The starting design is a 69-residue helical minibinder that rests its second and third helices, and the loop between them, against an archaeal DUF169 domain-containing protein.

Target sequence: MNKYETLKKALNLKAEPVGVKLIFEHNENDEIDPKFKAANKLERYCQFVKRASQGEFLRITKNDFLCVTGEIMLGFKEPTNLELGMRLDFRGLTHVLLFPISKYDKIDFDSILLIVNPRNCMDIIEAHVKAFDKPLKLTCGSIRGVCSEVTAHVIKREEINFSFLCSGSRIFAEFDDCEMLCGIPEKMTDDLIKEIVKIIQDRDADMELMRQSKNFY

Starting binder: GSLSEEEEKELERLKALAEKYAREAKATGDMSKLNAVIRQIDLLIVNAPDYIGSVAGLIYSLQKYAKSN

Predicted structure:
């Protein structure tokens, strides 16, 4: 079982962890696995993330975006007077790959996205503190939850972030009120996933011990 | 942020165009004019959080209407 399938099961996620891979013009001629399909319709970035979380392997270009904001935050388009939220640099991005990373780990990736609930957030934050020996600092309040807070921010700053989403992403990508997103940079995934699994296993063992002690008393 | 009075007038004009183009797209199957106006609206309100929720609801409804048979 690859570690992303292990992560999905440990957190009891309903949707696939989504891998995010940026492809720039200097790497454009590298072979892209034909499993990655063109988006075939104009949509918003959050809708592409949702499709990948449901199993689709997507190869996205700037011409696939309905949202100007998504183009700017990911670095497909040079920003104008846009000062809200973290964005990636405008430097020759040609493709974004979005895919269910539990089903495909043959390529390098830049980050992963998780569709999570508050319990998942608690477990991830605890794992971060234990794995990296420092408190987690979160940045939110942008109106650009998926493209900025958990994609651009995570990749640019190389740190975990969460997003409470925004009205647009909840409406267009149909995220439920109980759903949030978490972004994790590639370099942190190994240590973080190991610690998440350990925390959940330890909690399950503690709860079993408490149940046995209640039966004893 | 908020929209200026001029920007609010432009938003109402673009909403009216979106409604028109949604009806045309439903009749013809051609989404191109609707999609172009949606991008113009997105750019206009990008820094105006007061408008994003209500506008998203309208656009979502118009897209569903335009694609329905």
């Amino acid at each position: 079982m690859n570690k992303y399938e292990t992560l999905k099961k440990a957190l009891n996620l309903k949707a696939e962890p989504v891998g995010v891979k940026l492809i720039f013009e200097h790497n454009e001629n590298d072979e892209i696995d034909p499993k990655f399909k063109a988006a075939n319709k104009l949509e918003r970035y959050c809708q592409f993330v949702k499709r990948a979380s449901q199993g689709e392997f997507l190869r996205i270009t700037k011409n696939d975006f309905l949202c100007v904001t998504g183009e700017i935050m990911l670095g497909f388009k040079e920003p104008t007077n846009l000062e809200l939220g973290m964005r990636l640099d405008f430097r020759g991005l040609t493709h974004v790959l979005l895919f269910p990373i539990s089903k495909y780990d043959k390529i390098d990736f830049d980050s992963i996205l998780l569709i999570v609930n508050p319990r998942n957030c608690m477990d991830i934050i605890e794992a971060h503190v234990k794995a990296f020996d420092k408190p987690l600092k979160l940045t939110c309040g942008s109106i650009r939850g998926v493209c900025s807070e958990v994609t651009a921010h995570v990749i640019k700053r190389e740190e975990i972030n969460f997003s409470f989403l925004c009205s647009g992403s909840r409406i267009f990508a149909e995220f439920d009120d109980c759903e949030m997103l978490c972004g994790i940079p590639e370099k942190m995934t190994d240590d973080l996933i190991k610690e998440i699994v350990k925390i959940i296993q330890d909690r399950d063992a503690d709860m079993e011990l408490m149940r046995q002690s209640k039966n004893f008393y | 942020g908020s929209l200026s009075e001029e920007e609010e007038k432009e938003l109402e004009r673009l909403k009216a165009l979106a409604e028109k183009y949604a009806r045309e797209a439903k009749a013809t199957g051609d989404m191109s004019k609707l999609n172009a106006v949606i991008r113009q609206i997105d750019l206009l309100i990008v820094n105006a959080p007061d408008y994003i929720g209500s506008v998203a609801g309208l656009i979502y409804s118009l897209q569903k209407y335009a694609k329905s048979n």

All structures and binding outcomes here are computational estimates, and none has been measured.

On binder helix 2, Asn35 and Ile38 lie against target Leu66, Arg39 pairs with target Glu71, and Asp42 hydrogen-bonds to the backbone of target Val68 and Thr69. In the binder's loop, Val46 and Asn47 hydrogen-bond to target Arg144. Helix 3 sets Pro49 and Ile52 against target Ile143, then gathers Ala56, Ile59 and Tyr60 around target Phe172. Each candidate is compared with its parent, the best design so far, and every substitution is in the binder.

Given Asn35Leu, Gly53Ile and Ala56Lys, the first candidate is expected to fall short of the parent in binding. Leu35 keeps the same target neighbours, Leu42 and Leu66, and Ile53 only grazes target Ser167. Lys56 reaches target Gly168 but brings a charge beside the Phe172 ring, while binder Asp42 loses a hydrogen bond to target Thr69. Either could hurt, though no single substitution can be blamed.

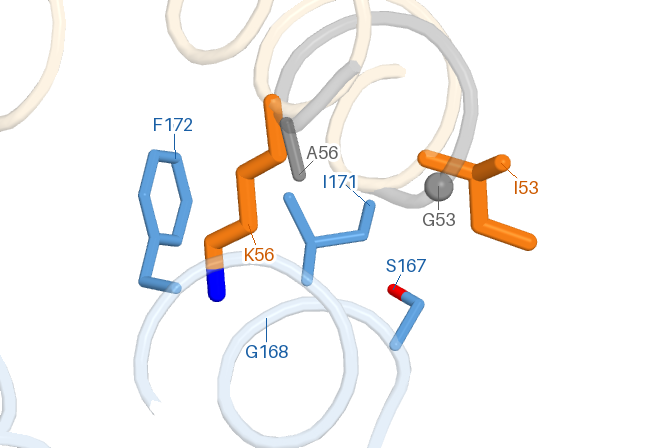
Ala56Lys and Gly53Ile near target Ser167, Gly168, Ile171 and Phe172, with old side chains gray, new ones orange and target residues blue. These views use one predicted model apiece and draw its polar contacts as dashes; some don't hold up in repeat predictions, and the text doesn't count them.

With Ile59Trp, the binder is predicted to bind far less avidly. Isoleucine sits against target Phe172, whereas the tryptophan variant cannot be placed reliably on the target. The indole is probably too bulky for that space.

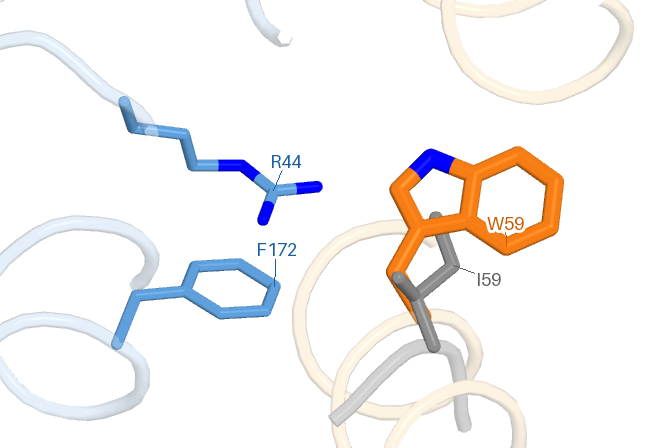
Ile59Trp beside target Arg44 and Phe172.

The binder bearing Val46Met is modelled as sticking to the target better than the parent. This loop position keeps its backbone hydrogen bond to target Arg144 but gives up valine's packing against target Thr69 and Leu82, so the contacts do not explain the gain. Met46 is carried forward.

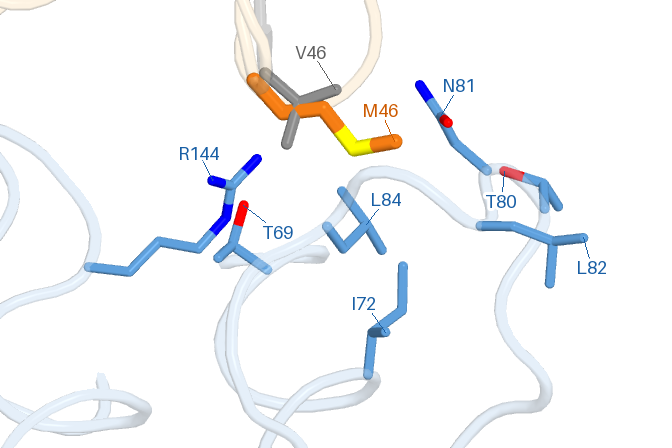
Val46Met among target Thr69, Ile72, Leu82 and Arg144.

Given Ile52Gln, the candidate is expected to bind less well than its Met46 parent. Isoleucine on helix 3 makes a hydrophobic contact with target Ile143, while glutamine only brushes that residue and target Ser167. The likely cost is packing lost with no hydrogen bond in return.

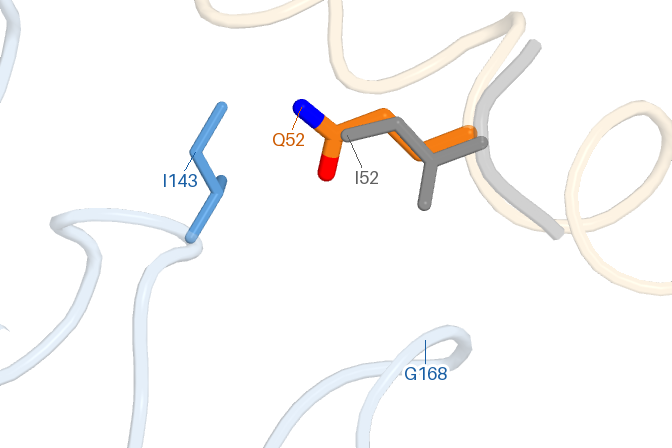
Ile52Gln near target Ile143 and Gly168.

With Asp42Tyr, predicted binding is much weaker. Aspartate accepts hydrogen bonds from the backbone of target Val68 and Thr69 at the start of a helix, a classic site for a small, negatively charged group. Tyrosine is large and neutral, which may be why no dependable bound arrangement emerges.

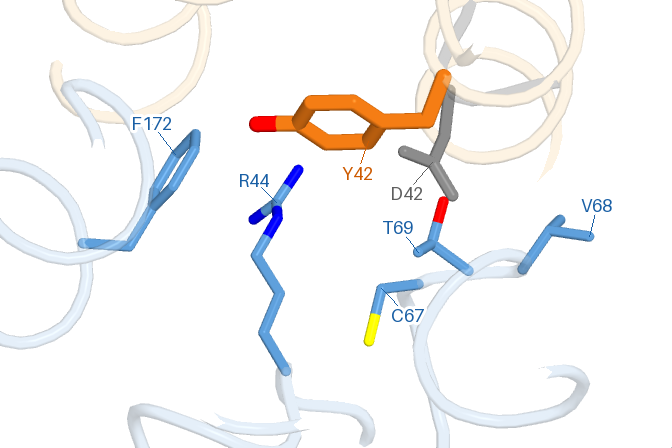
Asp42Tyr, overlaid on the parent's pose, with target Arg44, Cys67, Val68 and Thr69.

The binder bearing Asp42Glu, Ile59Val and Tyr60Arg is computed to stick far worse than the parent. The longer Glu42 touches target Cys67 and keeps the bond to the Val68 backbone, but loses the one to Thr69. Val59 still meets target Phe172. Arg60 stays against target Ile171 and Phe172, bonds to the Ile171 backbone and forms a salt bridge with target Glu174. A poorer fit at binder position 42 is plausible, but the smaller valine or the missing aromatic ring could matter too.

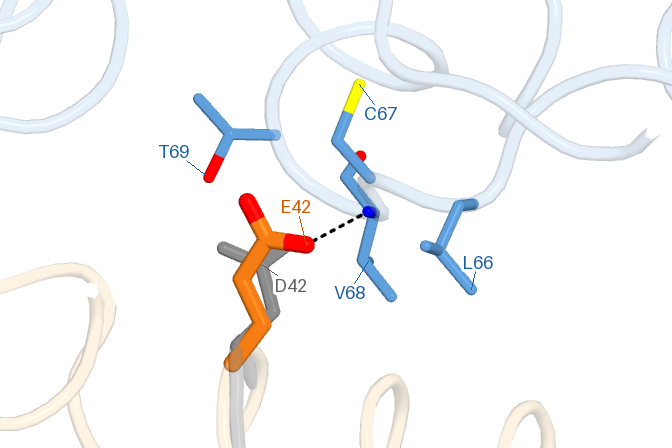
Asp42Glu beside target Leu66, Cys67, Val68 and Thr69.

Given Arg39Lys, Tyr60Glu and Gln63Leu, the candidate is expected to fall well short of the parent. Lys39 reproduces arginine's contacts, including the salt bridge to target Glu71, and Leu63 remains as peripheral as the glutamine was. Glu60 loses tyrosine's packing and hydrogen bond with target Glu174 and puts a like charge in that neighbourhood. That is the natural suspect, although it is not tested alone. A new salt bridge from binder Asp42 to target Arg44 does not make up the difference.

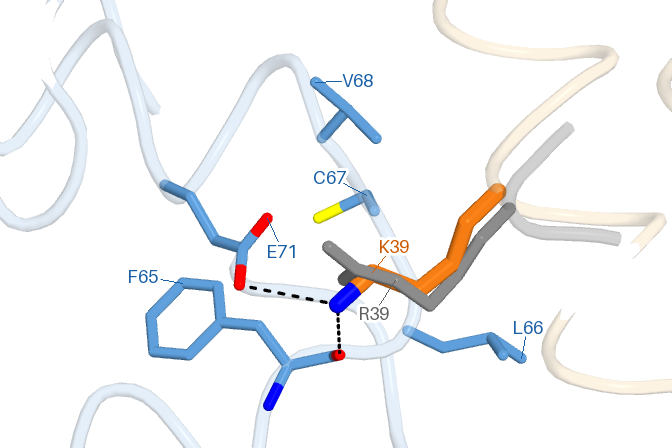
Arg39Lys with target Phe65, Leu66, Val68 and Glu71.

With Arg39Ala, the binder is predicted to hold the target far less tightly. Arginine does three jobs here: it hydrogen-bonds to the backbone of target Phe65, lies along target Leu66 and Val68, and pairs with target Glu71. A methyl group has neither the reach nor the charge for this, which would explain why the modelled complex becomes unreliable.

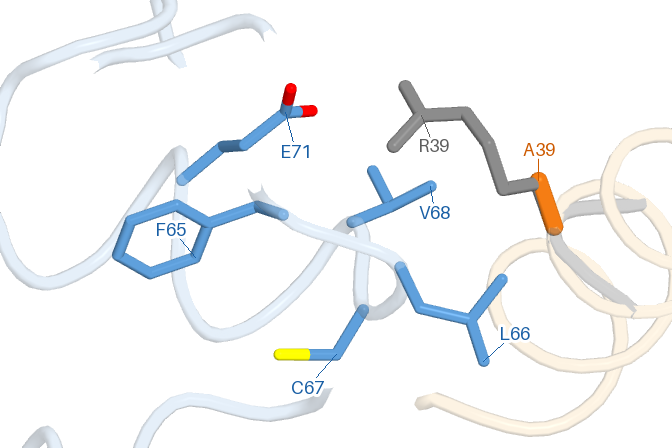
Arg39Ala, overlaid on the parent's pose, with target Phe65, Leu66, Val68 and Glu71.

The binder bearing Gly57Arg is predicted to stick about as well as the parent. Glycine hardly reaches target Ile171, while arginine lays its side chain against it. There seems to be room on this part of helix 3, but the extra contact brings no clear benefit, and the parent is unchanged.

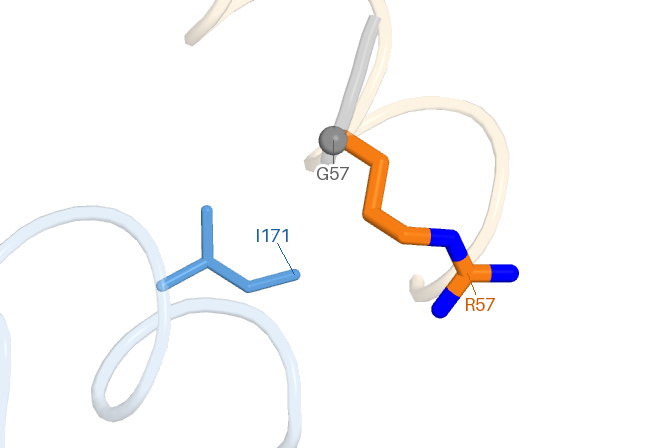
Gly57Arg next to target Ile171.

Given Met46Thr, expected binding falls below the parent's. Threonine retains the backbone bond to target Arg144 and adds side-chain hydrogen bonds to target Thr69 and Arg144. Polar groups must shed water to form such bonds, and these may not repay that cost in a partly hydrophobic site.

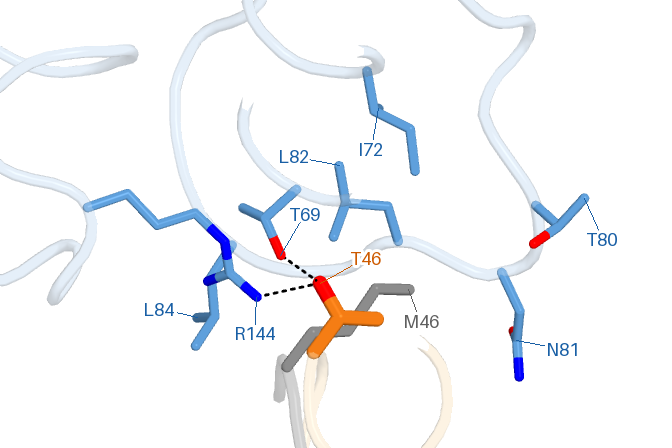
Met46Thr among target Thr69, Ile72, Leu82 and Arg144.

With Asp42Leu, Leu43Val and Tyr60His, the binder is computed to bind much less avidly. Leucine cannot make aspartate's hydrogen bonds to the target backbone, and histidine may not reproduce tyrosine's contacts with target Ile171, Phe172 and Glu174. Binder Leu43 only skims target Val68 to begin with. The variant has no trustworthy placement, and the three effects cannot be separated.

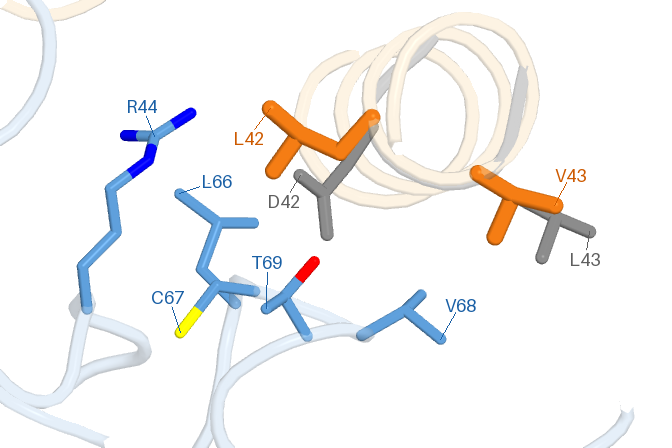
Asp42Leu and Leu43Val, overlaid on the parent's pose, with target Arg44, Cys67, Val68 and Thr69.

The binder bearing Met46Gly is expected to stick far worse than the parent. The backbone hydrogen bond to target Arg144, present with valine, methionine and threonine, gives way to a glancing contact. Glycine probably loosens the loop, which illustrates how a backbone interaction can depend on having a side chain.

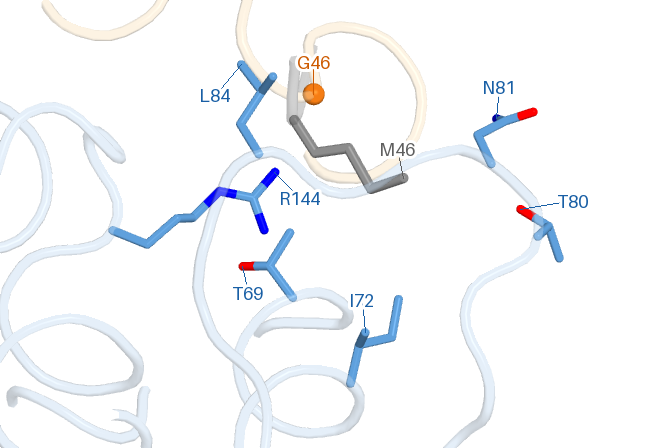
Met46Gly near target Thr69, Ile72 and Arg144.

Given Lys67Glu, the candidate is expected to surpass the parent in binding. Binder Lys67, near the end of helix 3, sits close to target Lys41. Glutamate replaces that pairing of like charges with a salt bridge, so it probably removes a repulsion as well as adding an attraction. Glu67 joins Met46 in the parent.

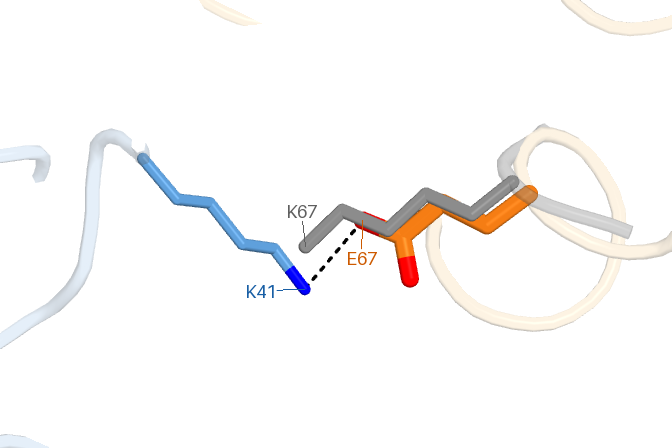
Lys67Glu beside target Lys41.

With Ala56Phe, the binder is predicted to bind much as before. Alanine touches target Ile171 and Phe172, while the ring meets target Gly168 and Phe172. Meanwhile binder Asp42 exchanges its contacts with target Cys67, Val68 and Thr69 for a salt bridge to target Arg44. The gains and losses may cancel, and the parent stays as it is.

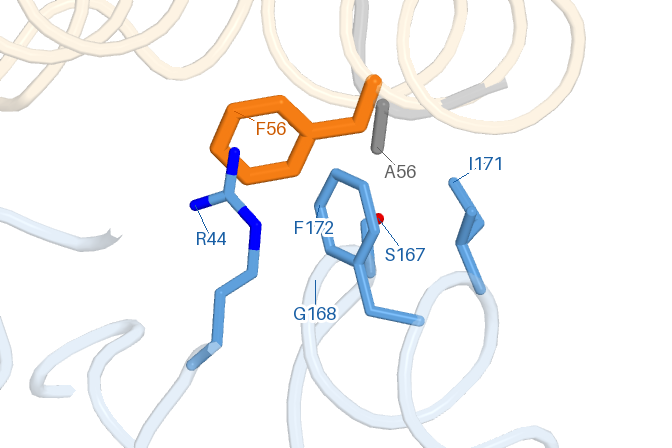
Ala56Phe with target Arg44, Gly168, Ile171 and Phe172.

The binder bearing Gly53Asp sticks, by prediction, about as well as the parent. Aspartate turns a marginal contact with target Ser167 into a hydrogen bond, perhaps gaining only as much as it gives up in bonds to water. It is not carried forward.

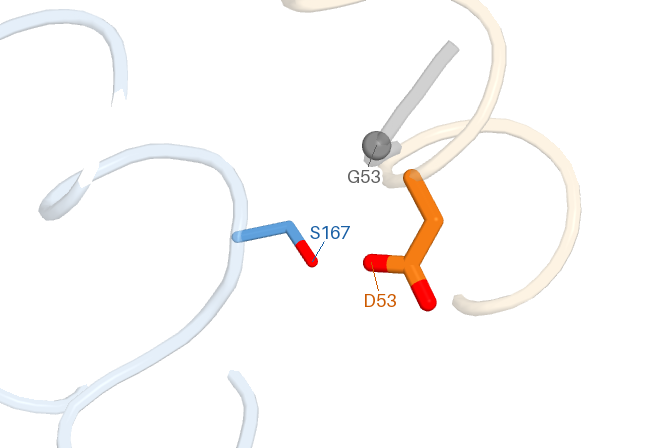
Gly53Asp next to target Ser167.

Given Ile52His, Ala56Phe and Gly57Arg, the candidate is expected to outdo the parent in binding. Ile52 makes little contact in this parent, and His52 likewise only skirts target Ile143 and Ser167. Phe56 now spreads across target Ser167, Gly168, Ile171 and Phe172, and Arg57 also leans on target Ile171. Farther away, Met46 gains packing against target Ile72, Asn47 bonds to the backbone of target Leu82, and Asp42 again switches to target Arg44. Neither Phe56 nor Arg57 clearly helps alone, and His52 is never isolated, so the credit belongs to the set. All three are carried forward.

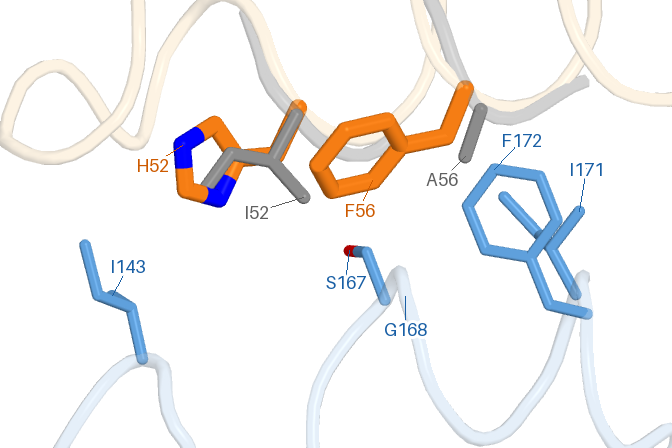
Ala56Phe and Ile52His with target Ile143, Ser167, Gly168, Ile171 and Phe172.

With Met46Ile, modelled binding is about the same as the new parent's. Isoleucine keeps the backbone bond to target Arg144 and rests against target Thr69 and Leu82 instead of Ile72. Binder Asp42 leaves target Arg44 and returns to Val68 and Thr69, while Asn47 loses its bond to target Leu82. The two arrangements appear comparable, and Met46 stays.

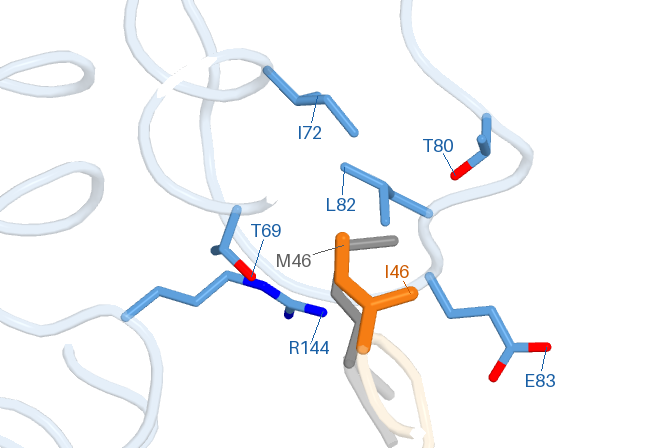
Met46Ile among target Thr69, Ile72, Leu82 and Arg144.

The best design overall carries Val46Met, Ile52His, Ala56Phe, Gly57Arg and Lys67Glu. It is predicted to bind far better than the start, with a confidently modelled interface.

Final binder: GSLSEEEEKELERLKALAEKYAREAKATGDMSKLNAVIRQIDLLIMNAPDYHGSVFRLIYSLQKYAESN

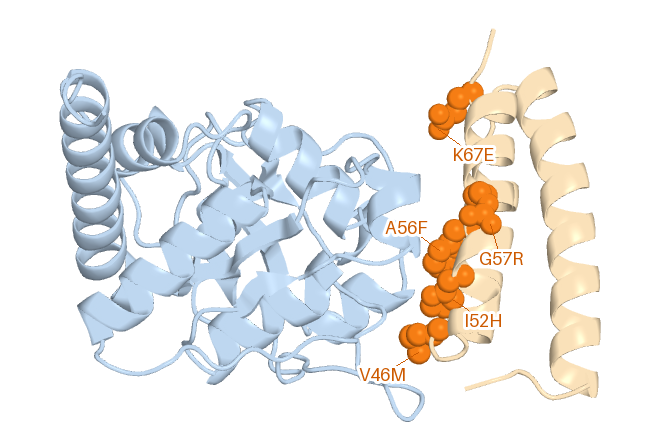
The final complex, with the target pale blue, the binder pale orange and side chains that differ from the start as orange spheres.

For this target, the predictions favor a charged pair on binder helix 2: Arg39, reaching target Glu71 and the Phe65 backbone, and Asp42, engaging either the target's Val68 and Thr69 backbone or its Arg44. In the loop, they favor a sizeable hydrophobic residue at position 46, methionine or isoleucine, with its backbone bonded to target Arg144. On helix 3, they favor keeping Ile59 and Tyr60 around target Phe172 and placing an acid at position 67 opposite target Lys41. His52, Phe56 and Arg57 are supported as a group.

The binder substitutions to avoid are alanine at 39, tyrosine at 42, glycine or threonine at 46, glutamine at 52 and tryptophan at 59. Every candidate that replaces Asp42 or Tyr60 is predicted to bind far worse, although the evidence for Tyr60 comes only from combined substitutions.